# Designing a minibinder against Cas4

A tryptophan, large and aromatic, closes the chain of our target, the CRISPR-associated exonuclease Cas4 from Thermoproteaceae. The starting design, a 63-residue minibinder, lay against it. All structures and outcomes here were computed, so experiments might tell a different story.

Target sequence: MQIMLTVTDIKHYAYCPVIIYINRFLGINEEETEYMKLGQEVEMESMLAPAIRMVRAVKLMRSVSVKSRAGFNGIVDFVLITKHGEYVPLDVKWSNVAGRARPDHVLQLAAYALAIEESFDTVVKLGLLYYITGSEGKFIKIYITSSLKAQVVNALNRIKKIASGELGEVRINKRKCNGCNYRQHCPVNPW

Starting design: NEEDDDELLKVEVITSKSKEDLIKAREEIKKQYKGMKDLELRMKILKSKDGNWVLFVVTRKVN

Modelled complex:
Amino acid sequence: MQIMLTVTDIKHYAYCPVIIYINRFLGINEEETEYMKLGQEVEMESMLAPAIRMVRAVKLMRSVSVKSRAGFNGIVDFVLITKHGEYVPLDVKWSNVAGRARPDHVLQLAAYALAIEESFDTVVKLGLLYYITGSEGKFIKIYITSSLKAQVVNALNRIKKIASGELGEVRINKRKCNGCNYRQHCPVNPW
Amino acid sequence: NEEDDDELLKVEVITSKSKEDLIKAREEIKKQYKGMKDLELRMKILKSKDGNWVLFVVTRKVN
């Protein structure tokens, strides 16, 4: 049976491959997702004014459906189109940490970039992560390199194997388990 | 190296349609790790929605 992957699978893999095994092979779902928390989108556009100025955007698209021939799809929170016709994906993260970009978020953004290139027949060189805590937010620019796009493809190949039951040997930094939405169902977590 | 070995968990899984095979495998793994004072071992057998059984084998190096 053909399995359709999502950008969320790519983010989960980058965080911890065991999440893919639990979700896709064992069939256990996450209780809440970041997409459910975005149900109040009406105020988001005013928060984006700094990003619009930063890239000199002339158009803003919301909740953009994208697909990739590499075998995944997703919905991008926002896509900014610059005055030069460049597409800039923007993903919002409701995080109390406003520091450096998390690697799983970066790979997720690169997956959006790859899918935008294919869906709109364009090139994506820049993406934005918006980390928001309370009423304050910070934009972090991420250059979408060919190396980063290749990491997305490699992740997809690994995800397909794990989803079929081939986890292999995985090494996990247990400090990541404190923030994991699958900890209730994960045999590693009680450790 | 970014990661310290004493904070790293090694996770492996063994899948079978037979729970009894996994119970046997769990006992054999216990024997293999017996006396290894530099390792902690945890194992758990779970049933998936598709009827397979899974044995999680989790180890942690203690230094």

The binder's first strand paired with a target strand through backbone hydrogen bonds and reached Lys174 just beyond it. Its other two strands covered the target's Tyr21, Phe25 and Leu26, on a helix, and the tail running from Pro187 to that tryptophan, Trp191.

## 1. Val11Ile/Arg42Leu/Val58Ile

Predicted binding for Val11Ile/Arg42Leu/Val58Ile was weaker than for the starting design. Binder Val11 had packed against target Ile172 and Val188, while binder Arg42 and Val58 touched target Trp191. The variant had no reliable pose, leaving no way to tell which replacement was responsible.

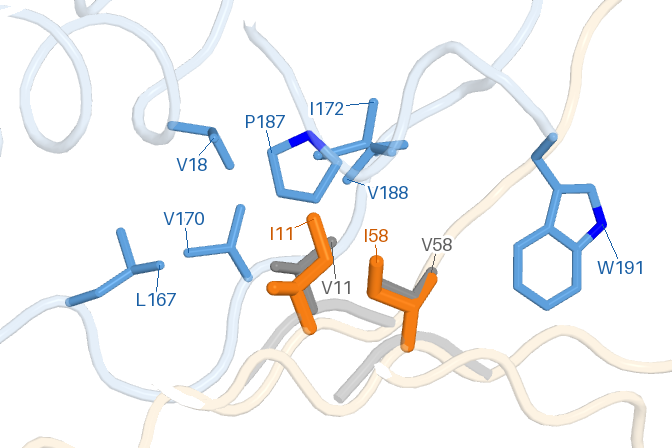
Val11Ile and Val58Ile overlaid on the earlier pose near target Ile172, Val188 and Trp191, with old side chains gray, new ones orange and target residues blue. The close-ups each come from a single predicted structure, whose polar contacts are dashed; the text follows the consensus of the predictions, so the two can differ.

## 2. Glu3Met/Val13Phe

Glu3Met/Val13Phe was also modeled as a weaker binder, again with an uncertain pose. Binder Glu3 had only grazed target Asn173, whereas Val13 sat against target Tyr21 and Leu167. A phenyl ring may have been too bulky there, though it was never tested alone.

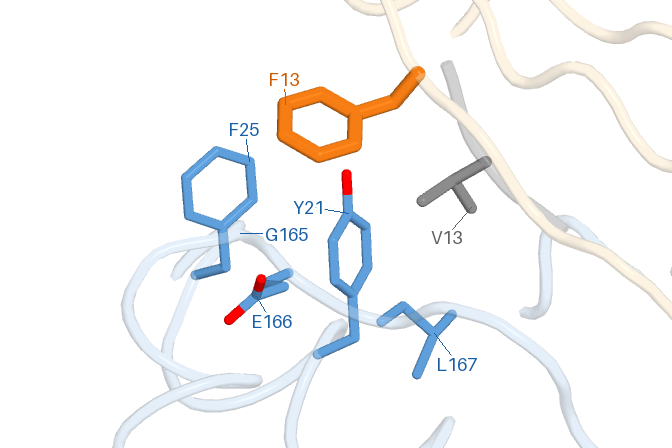
Val13Phe near target Tyr21, Phe25 and Leu167.

## 3. Lys49Met

The best computational guess was that Lys49Met left binding about unchanged. Methionine rested on target Gly27 as lysine had, suggesting that the charge mattered little. The pose did shift, with binder Glu7 taking over Leu9's backbone bond to target Ile172. The starting design remained the running best.

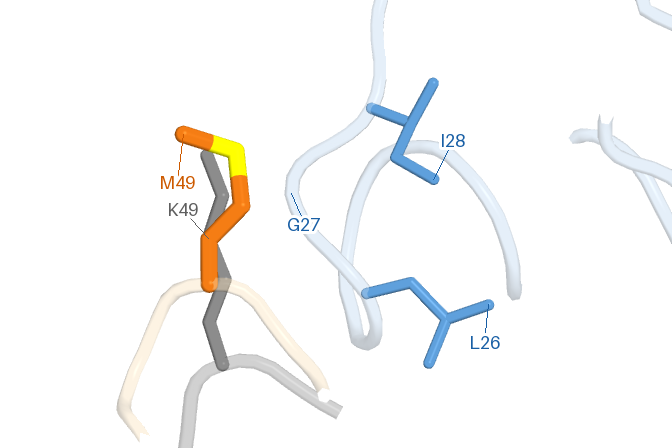
Lys49Met beside target Leu26, Gly27 and Ile28.

## 4. Glu7Gln/Phe56Tyr

Glu7Gln/Phe56Tyr compromised predicted affinity, and no dependable pose emerged. Binder Glu7 had formed a salt bridge with target Arg175, which neutral glutamine cannot do. Binder Phe56 had nestled among target Tyr21, Leu26 and Pro187, a greasy spot that may not suit a hydroxyl. Either replacement could have been the cause.

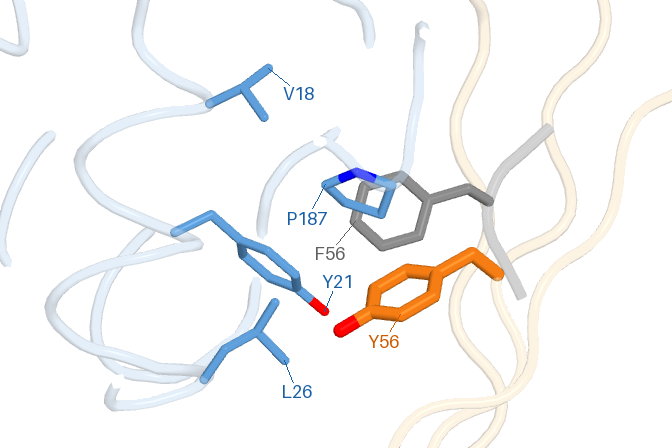
Phe56Tyr among target Tyr21, Leu26 and Pro187.

## 5. Val11Ile/Arg60Leu

When Val11Ile/Arg60Leu was modeled, the complex was stabilized. Binder Ile11 kept the backbone bond to target Val170 and the contact with Val188, and now touched target Val18 in place of Ile172. Binder Arg60 had lain on target Trp191, close to the similarly positive Lys174, whereas leucine packed against that lysine.

Relieved repulsion and a fuller hydrophobic fit were both plausible explanations. The pair was carried forward as the running best.

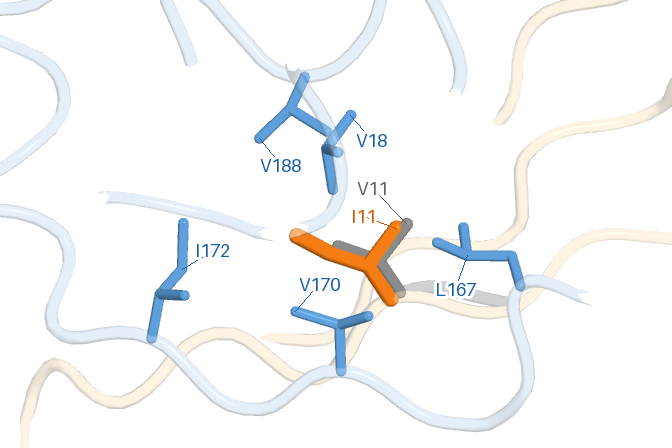
Val11Ile near target Val18, Val170, Ile172 and Val188.

## 6. Glu7Leu

For the Glu7Leu variant, computed affinity improved greatly, making it the new running best. Binder Glu7 had made a backbone bond to target Lys174. Leucine instead bonded to the backbone of target Ile172, displacing binder Leu9, and packed against both Ile172 and Lys174.

In effect, the strand pairing slid by two residues. Binder Asp5 inherited the bond to target Lys174 and formed a salt bridge with target Arg175. A similar slide in variant 3 had brought no predicted gain with glutamate at position 7, which suggests that this spot rewards a nonpolar side chain.

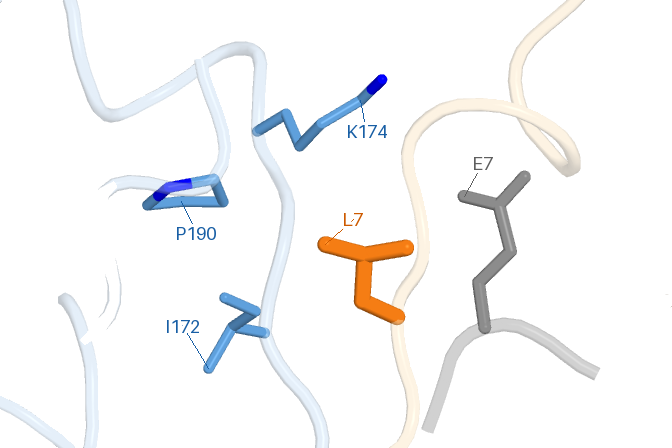
Glu7Leu near target Ile172, Lys174 and Pro190, with the old binder overlaid on the new pose.

## 7. Val13Pro/Val54His

Modeled binding strength for Val13Pro/Val54His was lower than for the running best. Binder Val13, by now against target Tyr21 and Phe25, became a proline that only brushed Tyr21. Binder His54 kept valine's contact with target Phe25 but lost Leu26. Both replacements thinned the packing on the helix, and binder Asp5 also lost its salt bridge.

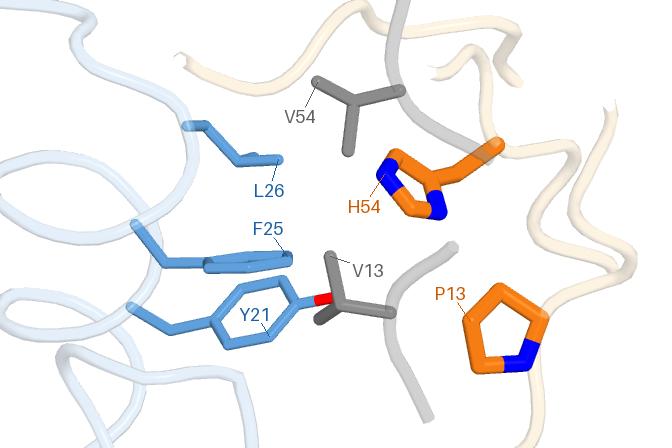
Val13Pro and Val54His facing target Tyr21, Phe25 and Leu26.

## 8. Ser48Ala

Ser48Ala was predicted to bind about as well as the running best, and was not kept. Both side chains touched target Leu26, so the binder's serine hydroxyl seemed dispensable.

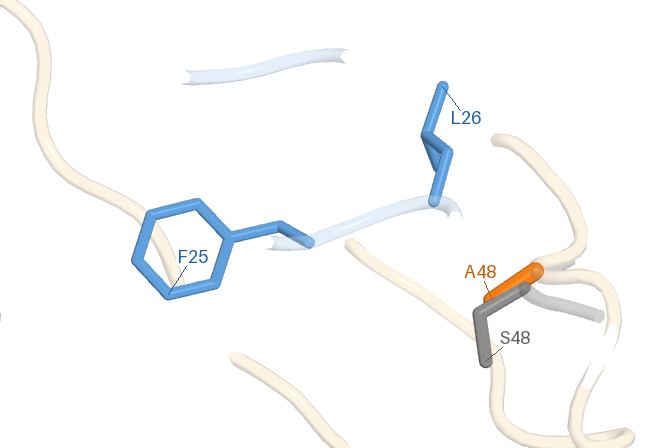
Ser48Ala beside target Phe25 and Leu26.

## 9. Leu46Ile/Ser48Ala

Leu46Ile/Ser48Ala was expected to weaken binding. Binder residue 46 traded target Leu26 for Pro187, Ala48 made only glancing contact with target Phe25 and Leu26, and Asp5 let go of target Lys174 and Arg175. Since Ser48Ala alone had been neutral, suspicion fell on isoleucine, whose branch near the backbone may fit less well.

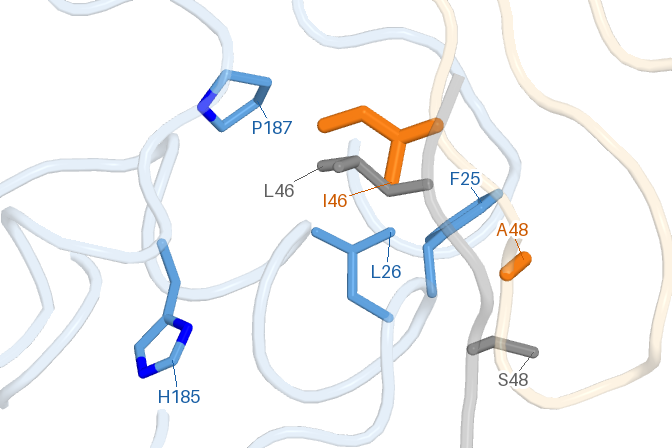
Leu46Ile and Ser48Ala near target Phe25, Leu26 and Pro187.

## 10. Ser48Ala/Val54His/Leu60Lys

Ser48Ala/Val54His/Leu60Lys sharply reduced predicted affinity. Binder Ala48 and His54 preserved their predecessors' contacts on the target helix. Binder Leu60 had by then no consistent partner, while lysine reached target Trp191.

That added contact brought positive charge back to a position once close to target Lys174, a possible liability. The binder's first strand also lost packing against target Tyr21, Glu169 and Val170, though it gained some elsewhere.

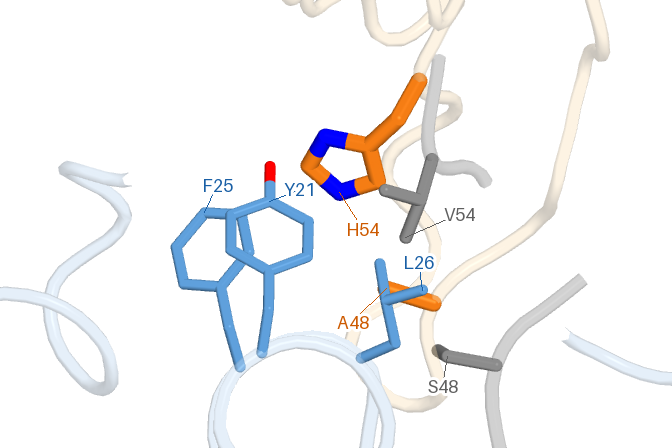
Ser48Ala and Val54His near target Tyr21, Phe25 and Leu26.

## 11. Val13Pro/Leu46Ile/Leu60Lys

With Val13Pro/Leu46Ile/Leu60Lys, the modeled complex was strongly destabilized. Binder Pro13 held target Tyr21 but not Phe25, Ile46 again left target Leu26 for Pro187, and Lys60 lay on target Trp191. Each replacement had already appeared in a variant that fared poorly, so blame could not be assigned.

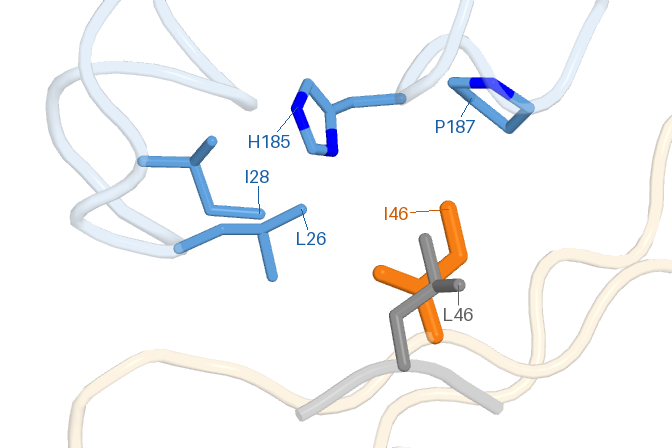
Leu46Ile near target Leu26, His185 and Pro187.

## 12. Val54His/Leu60Lys

For Val54His/Leu60Lys, computed affinity declined steeply. Binder His54 touched target Leu26 but lost Phe25, and Lys60 once more met target Trp191. This was variant 10 without Ser48Ala, so the alanine was not needed for the drop. All three variants carrying Lys60 had done very badly, although lysine was never tried alone.

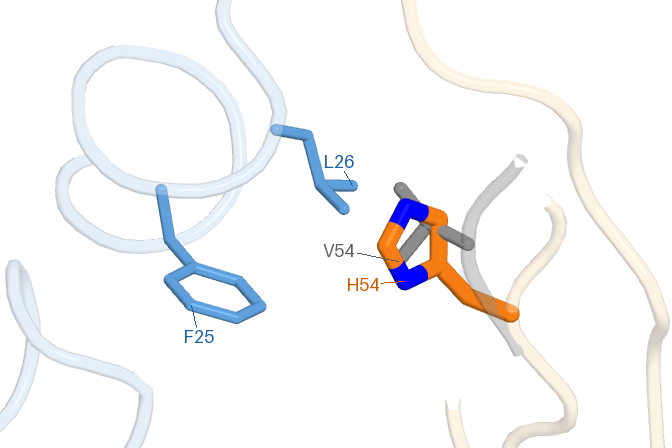
Val54His against target Phe25 and Leu26.

## 13. Val13Pro

Predicted binding for Val13Pro was far below the running best, with no trustworthy pose. Binder Val13 had packed on target Tyr21 and Phe25. Proline lacks a backbone NH and tends to distort strands, which could have upset that fit. The contacts did not explain why the loss was milder alongside Val54His in variant 7.

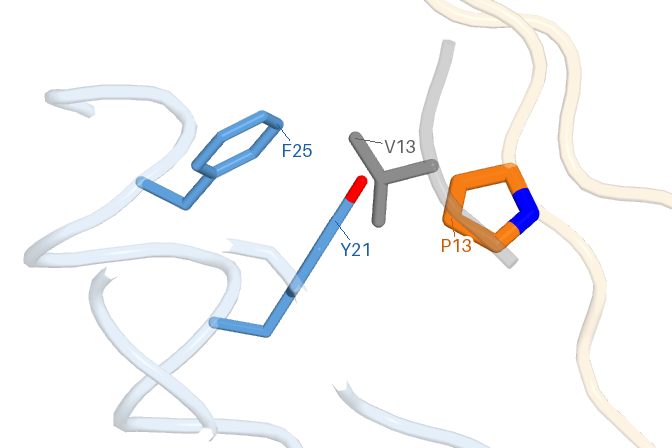
Val13Pro beside target Tyr21 and Phe25.

## 14. Ser48Ala/Val58Ile/Asn63Gln

Ser48Ala/Val58Ile/Asn63Gln was computed to be a stronger binder, and all three replacements entered the running best. Binder Val58 had touched only target Val188, whereas isoleucine spanned Pro187, Val188 and Trp191. Binder Ala48 stayed on target Leu26, and position 63 had no stable contact before or after. Target Trp191 also gained packing from binder Leu7 and a hydrogen bond from binder Glu40.

Isoleucine's extra carbon was the likeliest contributor, but it was not isolated, and it had also been part of the unsuccessful variant 1.

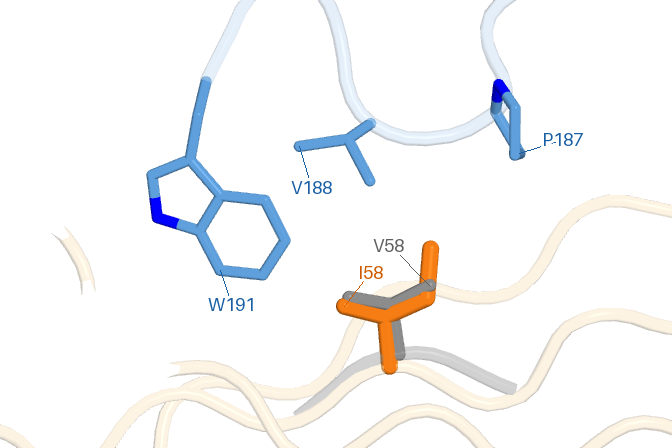
Val58Ile against target Pro187, Val188 and Trp191.

## 15. Ile11Thr/Leu60Ile

The prediction for Ile11Thr/Leu60Ile was much weaker binding, without a well-defined pose. Binder Ile11 had packed on target Tyr21 and Val170 and made a backbone bond to Gly168, while Leu60 now touched target Trp191. Smaller, polar threonine may have suited that hydrophobic patch poorly, but the reshaped side chain at 60 could also have mattered.

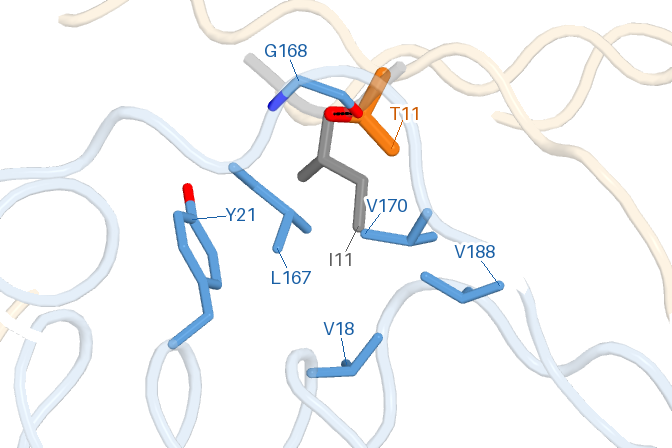
Ile11Thr near target Tyr21, Gly168 and Val170.

## What this target wants from a binder

The overall best was variant 14, which carried Glu7Leu/Val11Ile/Ser48Ala/Val58Ile/Arg60Leu/Asn63Gln. It had a confidently modeled interface and was predicted to bind far better than the starting design.

Final design: NEEDDDLLLKIEVITSKSKEDLIKAREEIKKQYKGMKDLELRMKILKAKDGNWVLFVITLKVQ

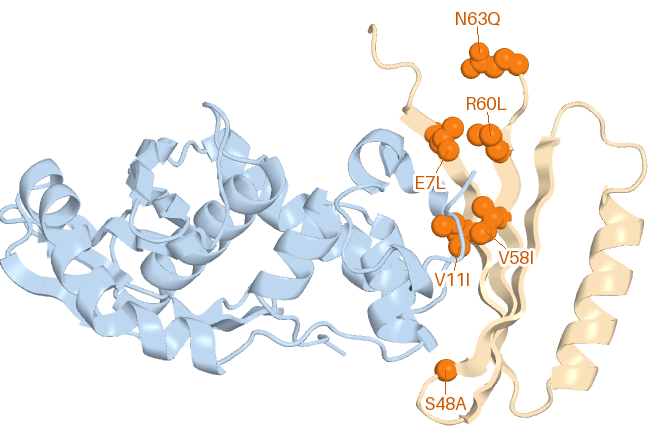
The final complex, with the target pale blue, the binder pale orange and side chains that differ from the start as orange spheres.

The predictions favored a binder strand with hydrophobic side chains at 7, 9 and 11, whose backbones paired with target Ile172, Val170 and Gly168, respectively. Leu7 gave the clearest single gain, with binder Asp5 beside target Arg175.

They also favored nonpolar cover for the target helix, supplied by binder Val13, Leu46, Val54 and aromatic Phe56. Around target Trp191, the favored design combined Leu7, Leu9, Ile58 and Leu60 with a hydrogen bond from Glu40. Binder position 48 tolerated serine or alanine, and 49 lysine or methionine.

The clearest thing to avoid was proline at binder position 13. Positive charge at 60, histidine at 54, isoleucine at 46 and threonine at 11 also looked unfavorable, though that evidence came only from combined replacements.